# Side-chain substitutions in a minibinder against FluMu gp41

The target was protein gp41 of the Mu-like prophage FluMu, or a portion of it. Its binding site comprised a loop and a neighbouring, largely hydrophobic helical surface.

Target sequence: MKVKLEKALTTTGGEVKEVEFDFNKLKGSDLIAAEKEVRVMGDQTPSVFLSMNFQAIVAAKLIGIPVDDILDLPATDFRNIVFPVANFLLS

Starting binder sequence: SPEEDEAARRYWIKLILAAVKIAIQRRRATGDVPGYRRDLRIELNQILRNARIFASPAVARLIERLIDEALATAAKDDLGGLDRIAERLERMLS

Co-folded model of the target and the binder:
């Protein structure tokens, strides 16, 4: 799944205006760790898959960047990042 | 663009549908009426807050109407009503 960005993200491979999600790389341990992280953020959403914060944490894991870099994106880029993550989680 | 608007609408509707289905399942499995109502309210209110931030005004108004209906239905513990809401949301996604 490829997502184009208006604002470049800084990754270890350089600045990119496109990210690709490979959901086959997610492990159950990644989701469990993401749930712990979202609760540390103070997010009390009962079903974490419905939380945009949780979806952003999963996206950050897949890209290999800090979640704050996702949260700091322009609103349009942010939603375009979290939409395919949510679609995967709820599939 | 029209395709981006449609994708955005589907995202929010998928979240509402998931919240409603979870609520129905919990109510049937446990009979915990205060619990399922509380969790559904938290989840749907967060979805609405986020839609007001990230969705177009037209999408946000649609999402608000759907959420208001689901919350009013849950307030009456009307599981048949929640089933019908879930069915309508599924049709909107098909």
């Amino acid at each position: 799944m490829k997502v184009k960005l208006e604002k470049a993200l800084t990754t270890t491979g350089g600045e990119v205006k496109e990210v690709e999600f490979d959901f086959n790389k997610l492990k159950g341990s990644d989701l469990i760790a993401a749930e712990k992280e979202v609760r540390v953020m103070g997010d009390q959403t009962p079903s974490v898959f419905l939380s945009m914060n949780f979806q952003a944490i999963v996206a950050a894991k897949l890209i290999g960047i800090p979640v704050d870099d996702i949260l700091d994106l322009p609103a349009t880029d942010f939603r375009n990042i979290v939409f395919p993550v949510a679609n995967f989680l709820l599939s | 663009s029209p395709e981006e608007d449609e994708a955005a609408r589907r995202y929010w509707i998928k979240l509402i549908l998931a919240a409603v289905k979870i609520a129905i399942q919990r109510r049937r499995a446990t009979g915990d009426v205060p619990g399922y109502r509380r969790d559904l309210r938290i989840e749907l209110n967060q979805i609405l807050r986020n839609a007001r931030i990230f969705a177009s005004p037209a999408v946000a108004r649609l999402i608000e109407r759907l959420i208001d209906e689901a919350l009013a239905t849950a307030a009456k513990d009307d599981l048949g009503g929640l089933d019908r809401i879930a069915e309508r949301l599924e049709r909107m996604l098909s």

In the 94-residue binder, helix 1 lay against target residues including Leu50, Met52 and Phe83. Helix 2 ran from the target's loop, around Pro46 and Ser47, to its Phe78 and Arg79. All structures and binding effects here came from calculation, not experiment.

Each variant was compared with the parent sequence, the best binder up to that point, and its substitutions were carried forward only if it improved on that parent.

## 1. A18E and D39A

Binder Ala18 only grazed target Leu50 and Leu90, while Asp39 rested on target Pro46. Predicted binding was essentially unchanged. Glu18 reached both leucines and Ala39 still met the proline, so closer contact brought no net benefit. The parent sequence was retained.

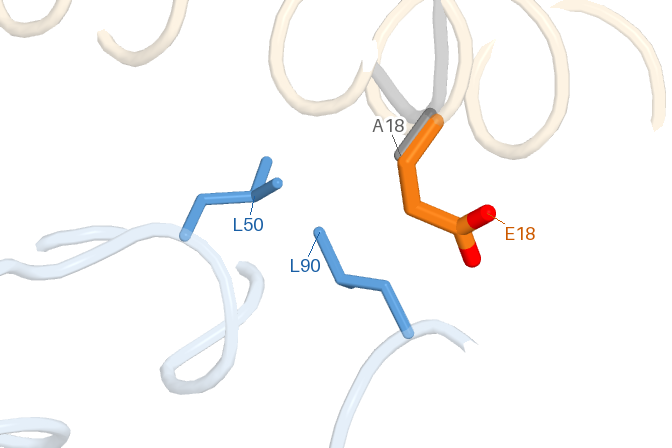
A18E beside target Leu50 and Leu90, with the old side chain in gray, the new one in orange and target residues in blue. Each close-up shows one of several predicted models, with close polar atoms joined by dashes; the text counts only contacts that most of the models share.

## 2. E43D and N45E

Binder Glu43 lay against target Pro46 and Leu50 and hydrogen-bonded to the backbone and side chain of Ser47. Binder Asn45 had no lasting target contact. The pair gave a predicted gain and became the parent sequence.

Asp43 kept the hydrogen bonds and also packed against Ser47, while Glu45 stayed off the interface. The shorter acid may have fitted the loop more closely, although neither substitution was tested alone.

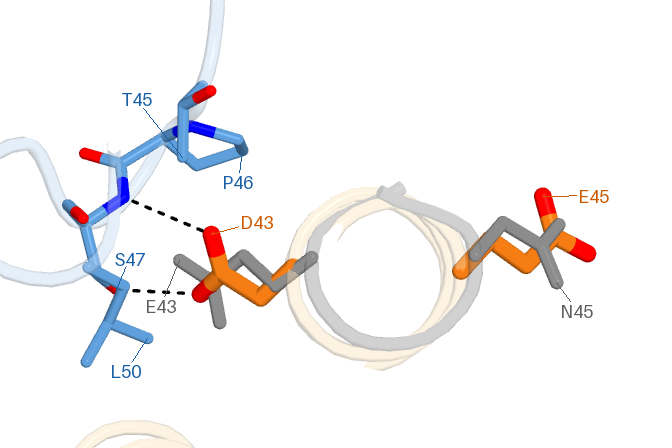
E43D and N45E, with target Thr45, Pro46, Ser47 and Leu50.

## 3. L15M and I42W

In the parent, Leu15 contacted target Leu50, and Ile42 contacted target Pro46. The variant was predicted to leave the complex about as stable as before, and was set aside. Met15 preserved the leucine contact and Trp42 extended to target Gln44, suggesting that both fitted without offering an advantage.

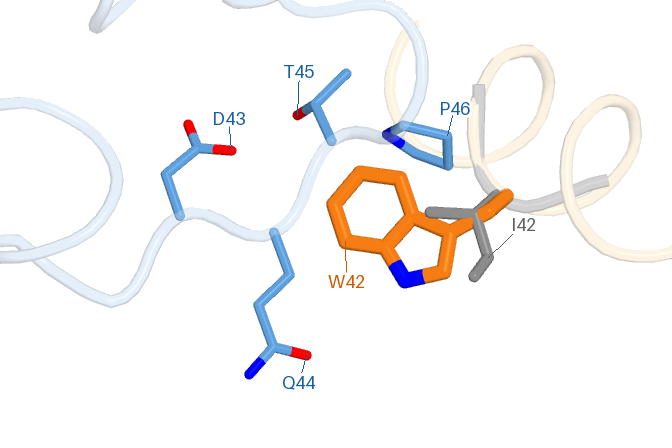
I42W near the target's Asp43, Gln44, Thr45 and Pro46.

## 4. A18Q and F54M

Binder Ala18 sat at the edge of target Leu50 and Leu90, and Phe54 nestled against target Met52, Ala75 and Phe78. A predicted loss followed. Gln18 engaged both leucines, while Met54 touched target Met52, Phe78 and Arg79 but missed Ala75. A flexible chain probably filled this patch less well than an aromatic ring.

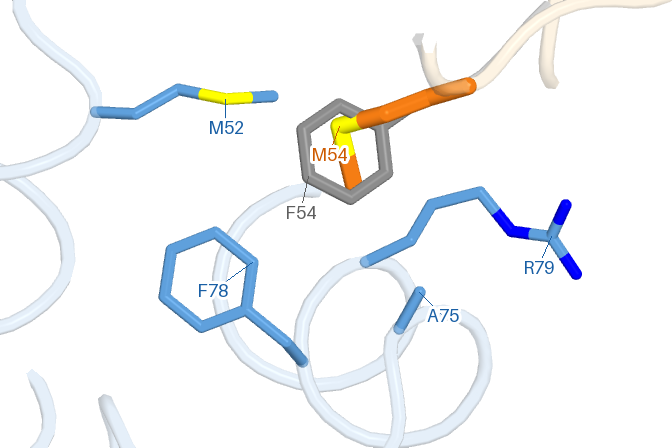
F54M among target Met52, Ala75, Phe78 and Arg79.

## 5. R26A and D43Y

Binder Arg26 brushed target Pro46 and Ser47, whereas Asp43 hydrogen-bonded to that serine's backbone and side chain. These substitutions were predicted to destabilize the complex greatly. Ala26 made no persistent contact. Tyr43 spread across the loop and kept the backbone bond, but lost the bond to the serine hydroxyl, a plausible source of the penalty.

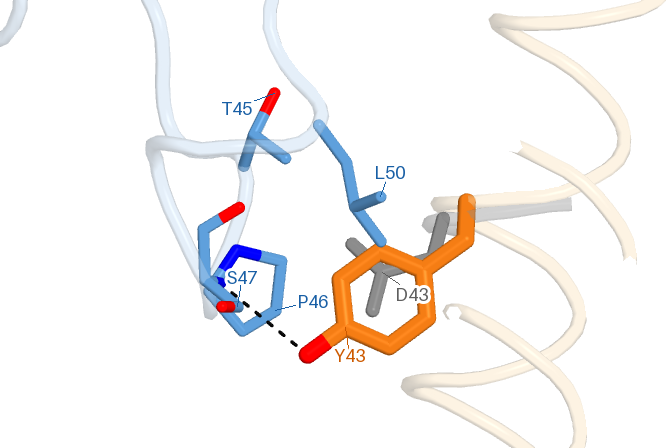
D43Y against target Thr45, Pro46, Ser47 and Leu50.

## 6. Q46A and R49P

The binder's Gln46 touched target Thr45 and hydrogen-bonded to the backbone of target Leu50; its Arg49 had no regular partner on the target. The variant was predicted to stabilize the complex and became the parent sequence.

Ala46 scarcely reached Thr45, and Pro49 remained outside the interface. Elsewhere, binder Ala7 met target Phe83, Tyr11 packed against target Gln55, and the Phe54 backbone bonded to target Arg79. Proline usually strains a helix, so the local chemistry did not explain the result, but the binder may have settled differently on the target.

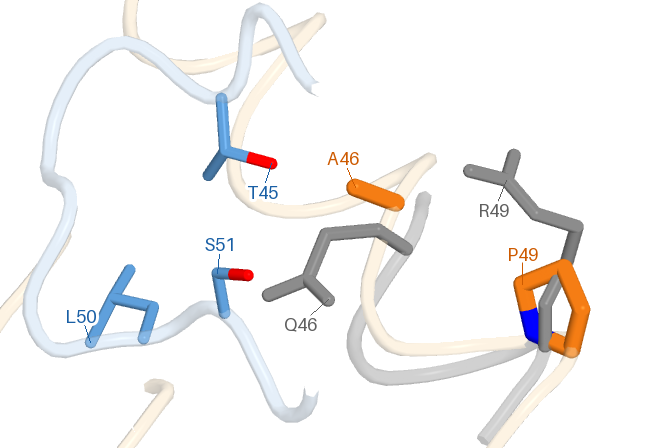
Q46A and R49P, with target Thr45, Leu50 and Ser51.

## 7. D43Y and N50W

Binder Asp43 held target Ser47 through hydrogen bonds, and Asn50 leaned on target Met52. The predicted loss was large. No reliable arrangement of the complex emerged, so new contacts could not be assigned. The tyrosine shared with variant 5 was a reasonable suspect, though the bulky tryptophan may have contributed.

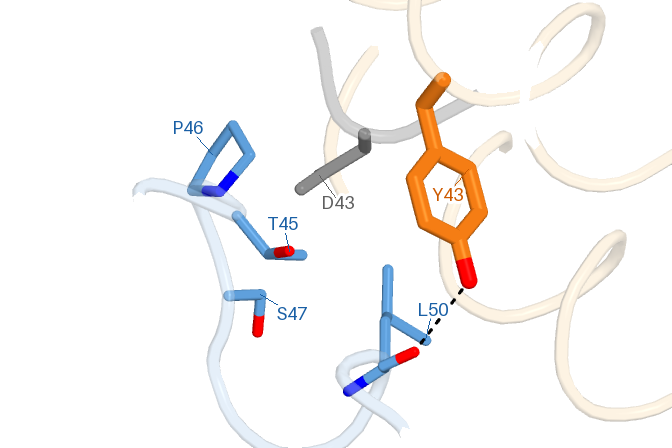
D43Y, shown with target Thr45, Pro46, Ser47 and Leu50.

## 8. Y11W and I47F

Binder Tyr11 lay among target Met52, Gln55, Phe83 and Ala86 and hydrogen-bonded to the glutamine. Binder Ile47 just reached target Leu50. Together the substitutions produced a large predicted loss.

Phe47 packed against Leu50, but Trp11 gave up Gln55, and binder residues 7, 8 and 12 lost contact with target Phe83. The larger ring, lacking tyrosine's hydroxyl, may have unseated helix 1.

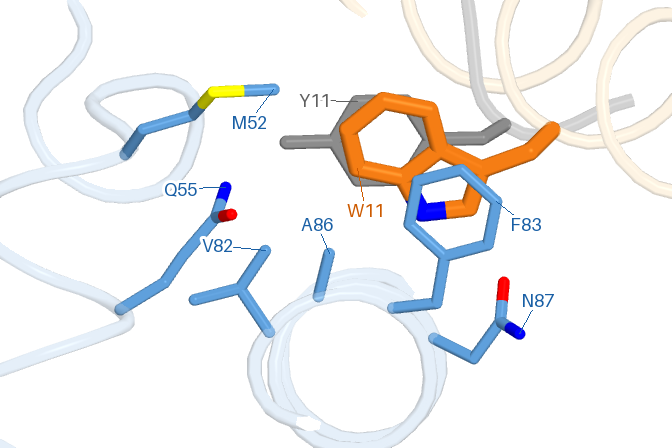
Y11W among target Met52, Gln55, Phe83 and Ala86.

## 9. D43Y and F54I

The parent's Asp43 bonded to target Ser47, and its Phe54 covered target Met52, Ala75, Phe78 and Arg79. Replacing both was predicted to destabilize the complex severely. The binder could not be placed with confidence, perhaps because separate anchors along helix 2 had been disturbed at once.

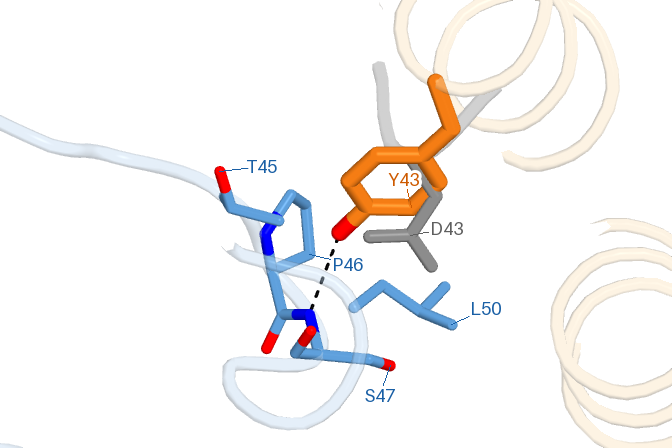
The D43Y substitution and target Thr45, Pro46, Ser47 and Leu50.

## 10. N50Y and F54S

Binder Asn50 and Phe54 both touched target Met52, with the phenylalanine also reaching target Ala75, Phe78 and Arg79. The result was a large predicted loss. Tyr50 stayed on Met52, but Ser54 retained only Arg79, and helix 1 shed some packing. A small polar side chain probably left the hydrophobic patch poorly covered.

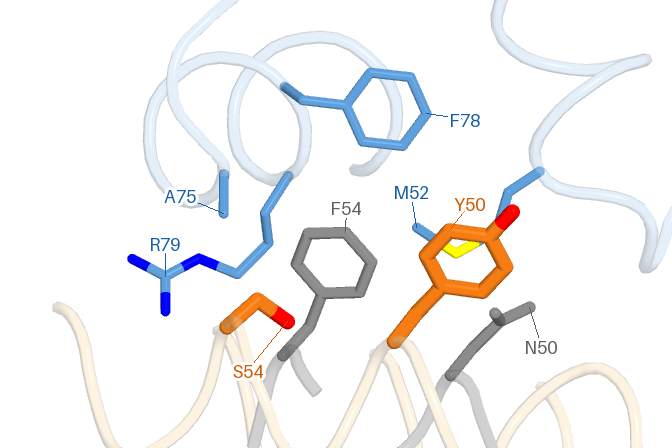
F54S and N50Y, with target Met52, Ala75, Phe78 and Arg79.

## 11. W12F and D39W

Binder Trp12 contacted target Met52 and Phe83, and Asp39 sat against target Pro46. A predicted gain made this variant the parent sequence.

Phe12 kept only the Met52 contact. Trp39 lay on Pro46 and added a hydrogen bond to target Ser47, while binder Ala46 closed against target Thr45. An indole can both cover a proline ring and donate a hydrogen bond, which may have suited this loop, although its effect was not separated from that of Phe12.

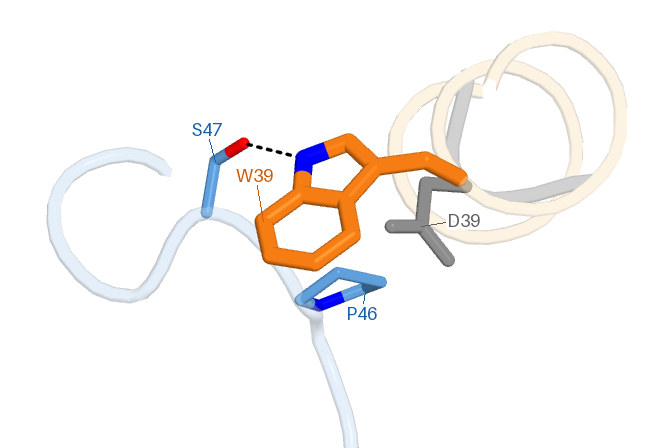
D39W beside target Pro46 and Ser47.

## 12. A7W and A8D

Both binder alanines rested against target Phe83. The substitutions were predicted to destabilize the complex. Trp7 remained on Phe83, whereas Asp8 left it and formed a salt bridge with target Arg79. The ion pair may not have repaid the lost packing and the cost of stripping water from a charge; crowding by Trp7 was also possible.

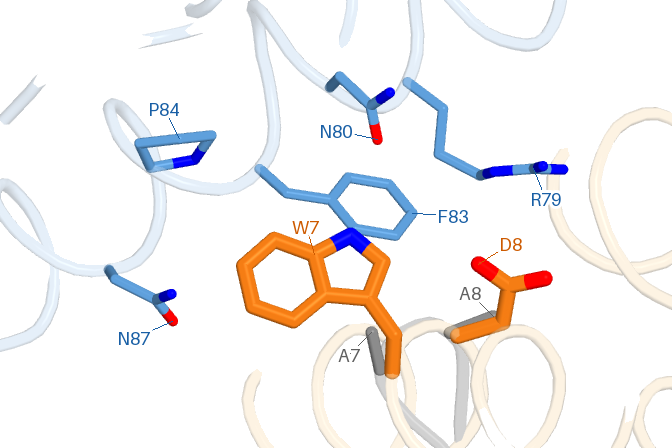
A7W and A8D near target Arg79, Asn80, Phe83, Pro84 and Asn87.

## 13. F12V and A18M

The parent's Phe12 packed against target Met52, and its Ala18 skimmed target Leu50 and Leu90. This pair carried a large predicted loss. Met18 reached both leucines, but Val12 made no lasting contact, binder Tyr11 lost Met52, and Trp39 lost its bond to target Ser47. Valine, short and unfavorable in helices, was probably a poor replacement for the ring.

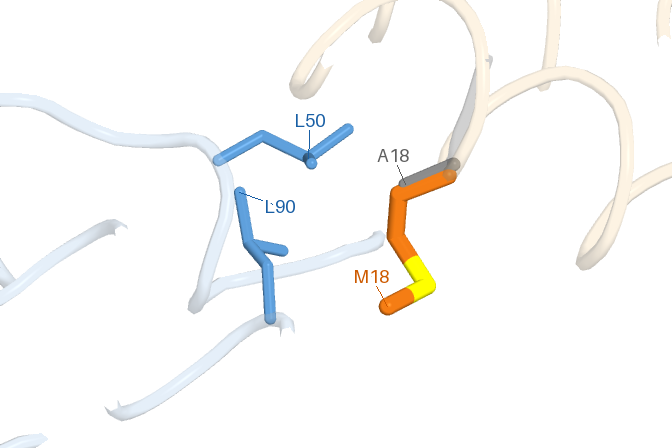
A18M beside target Leu50 and Leu90.

## 14. W39Y and D43M

Binder Trp39 and Asp43 each touched target Pro46 and hydrogen-bonded to target Ser47. The variant was predicted to destabilize the complex strongly. Both new side chains still met the proline, but neither bonded to the serine, suggesting that packing alone was insufficient at this loop.

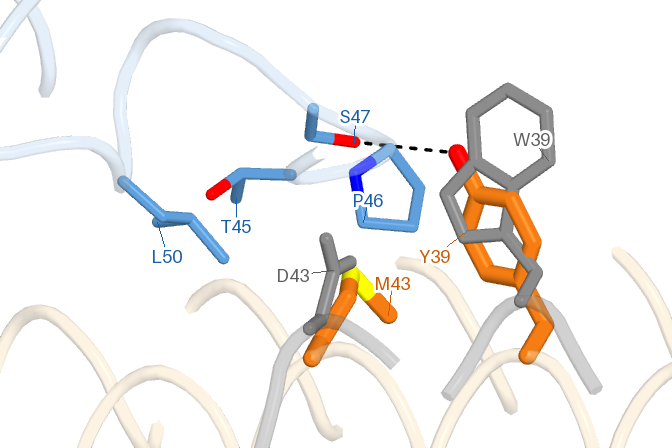
D43M and W39Y, with target Thr45, Pro46, Ser47 and Leu50.

## 15. F12W and L15F

Binder Phe12 lay on target Met52, and Leu15 on target Leu50. A large predicted loss resulted, and the modelled complex was too uncertain to reveal contacts. Earlier parents had accommodated Trp12, so the likelier difficulty was Phe15, alone or crowded by the tryptophan a helical turn away.

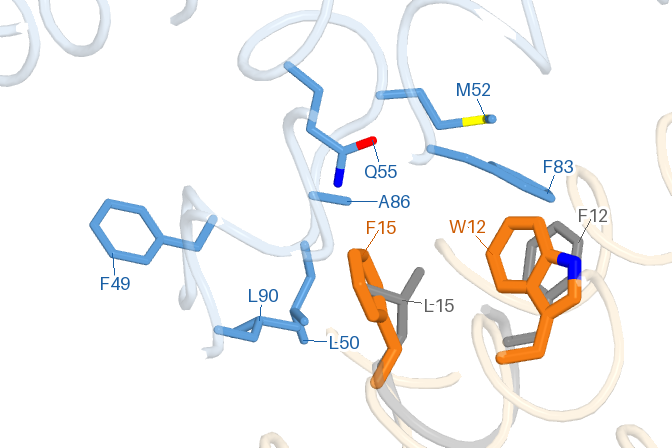
L15F and F12W, with target residues including Leu50, Met52, Phe83 and Leu90.

## 16. E4Q and L15Y

The backbone of binder Glu4 hydrogen-bonded to target Arg79, while Leu15 contacted target Leu50. The substitutions brought a large predicted loss. Gln4 touched Arg79 without the bond. Tyr15 still met Leu50, but binder Ala7 and Ala46 lost their packing and Trp39 its hydrogen bond. Taken with variant 15, this suggested that a rigid ring fitted poorly at position 15.

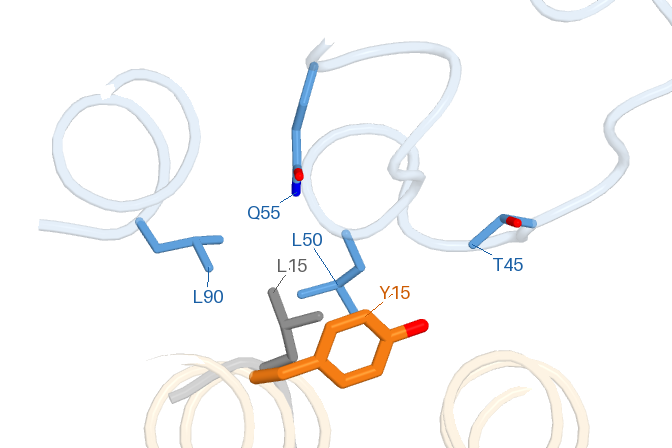
L15Y among target Thr45, Leu50, Gln55 and Leu90.

## 17. K14T and F54I

Binder Lys14 hydrogen-bonded to target Asn87, and Phe54 packed against target Met52, Ala75 and Phe78. The pair was predicted to destabilize the complex greatly. Thr14 lost the bond and only grazed target Leu90. Ile54 kept the backbone bond to target Arg79 but, like methionine and serine before it, missed Ala75. Either lost interaction could have mattered.

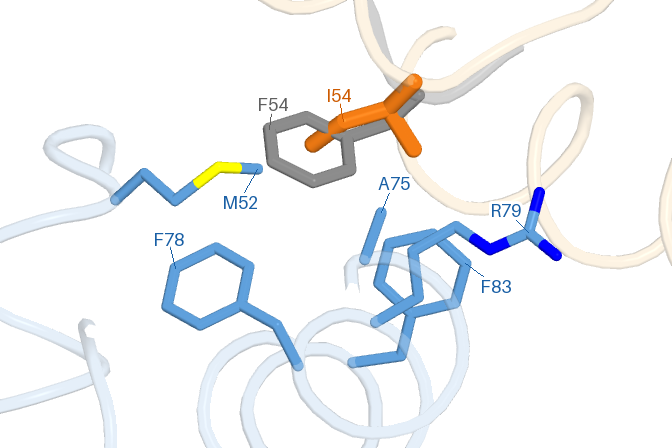
F54I among target Met52, Ala75, Phe78, Arg79 and Phe83.

## The final design and the target's preferences

Variant 11 was the best design overall, combining W12F, D39W, E43D, N45E, Q46A and R49P. It showed a large predicted gain over the start, with a confidently modelled interface.

Final binder sequence: SPEEDEAARRYFIKLILAAVKIAIQRRRATGDVPGYRRWLRIDLEAILPNARIFASPAVARLIERLIDEALATAAKDDLGGLDRIAERLERMLS

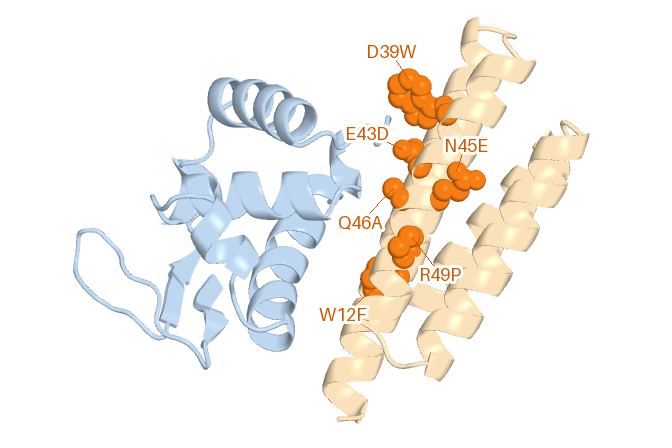
The final complex, with the target in pale blue, the binder in pale orange and side chains that differ from the start as orange spheres.

At the target's loop, the predictions favored packing around Pro46 combined with hydrogen bonds to Ser47. The binder supplied these through a short acid at position 43 and tryptophan at 39, supported by Ile42 and a small Ala46. Every variant with tyrosine or methionine at 43 suffered a large predicted loss.

On the helical surface, the predictions favored aromatic binder residues around target Met52: tyrosine at 11, which also bonded to target Gln55, a ring at 12, and phenylalanine at 54, reaching target Ala75 and Phe78. They also favored a flexible, nonaromatic hydrophobic chain at 15 against target Leu50, alanines at 7 and 8 against target Phe83, and Lys14 bonded to target Asn87.

The choices to avoid, by the same predictions, were tryptophan at 11, valine at 12, rings at 15, nonaromatic residues at 54, and added bulk and charge at 7 and 8. No variant that enlarged position 18 or 50 gave a predicted gain. Because substitutions came in pairs, these preferences remained inferences, best supported at positions 43 and 54, where different pairings agreed.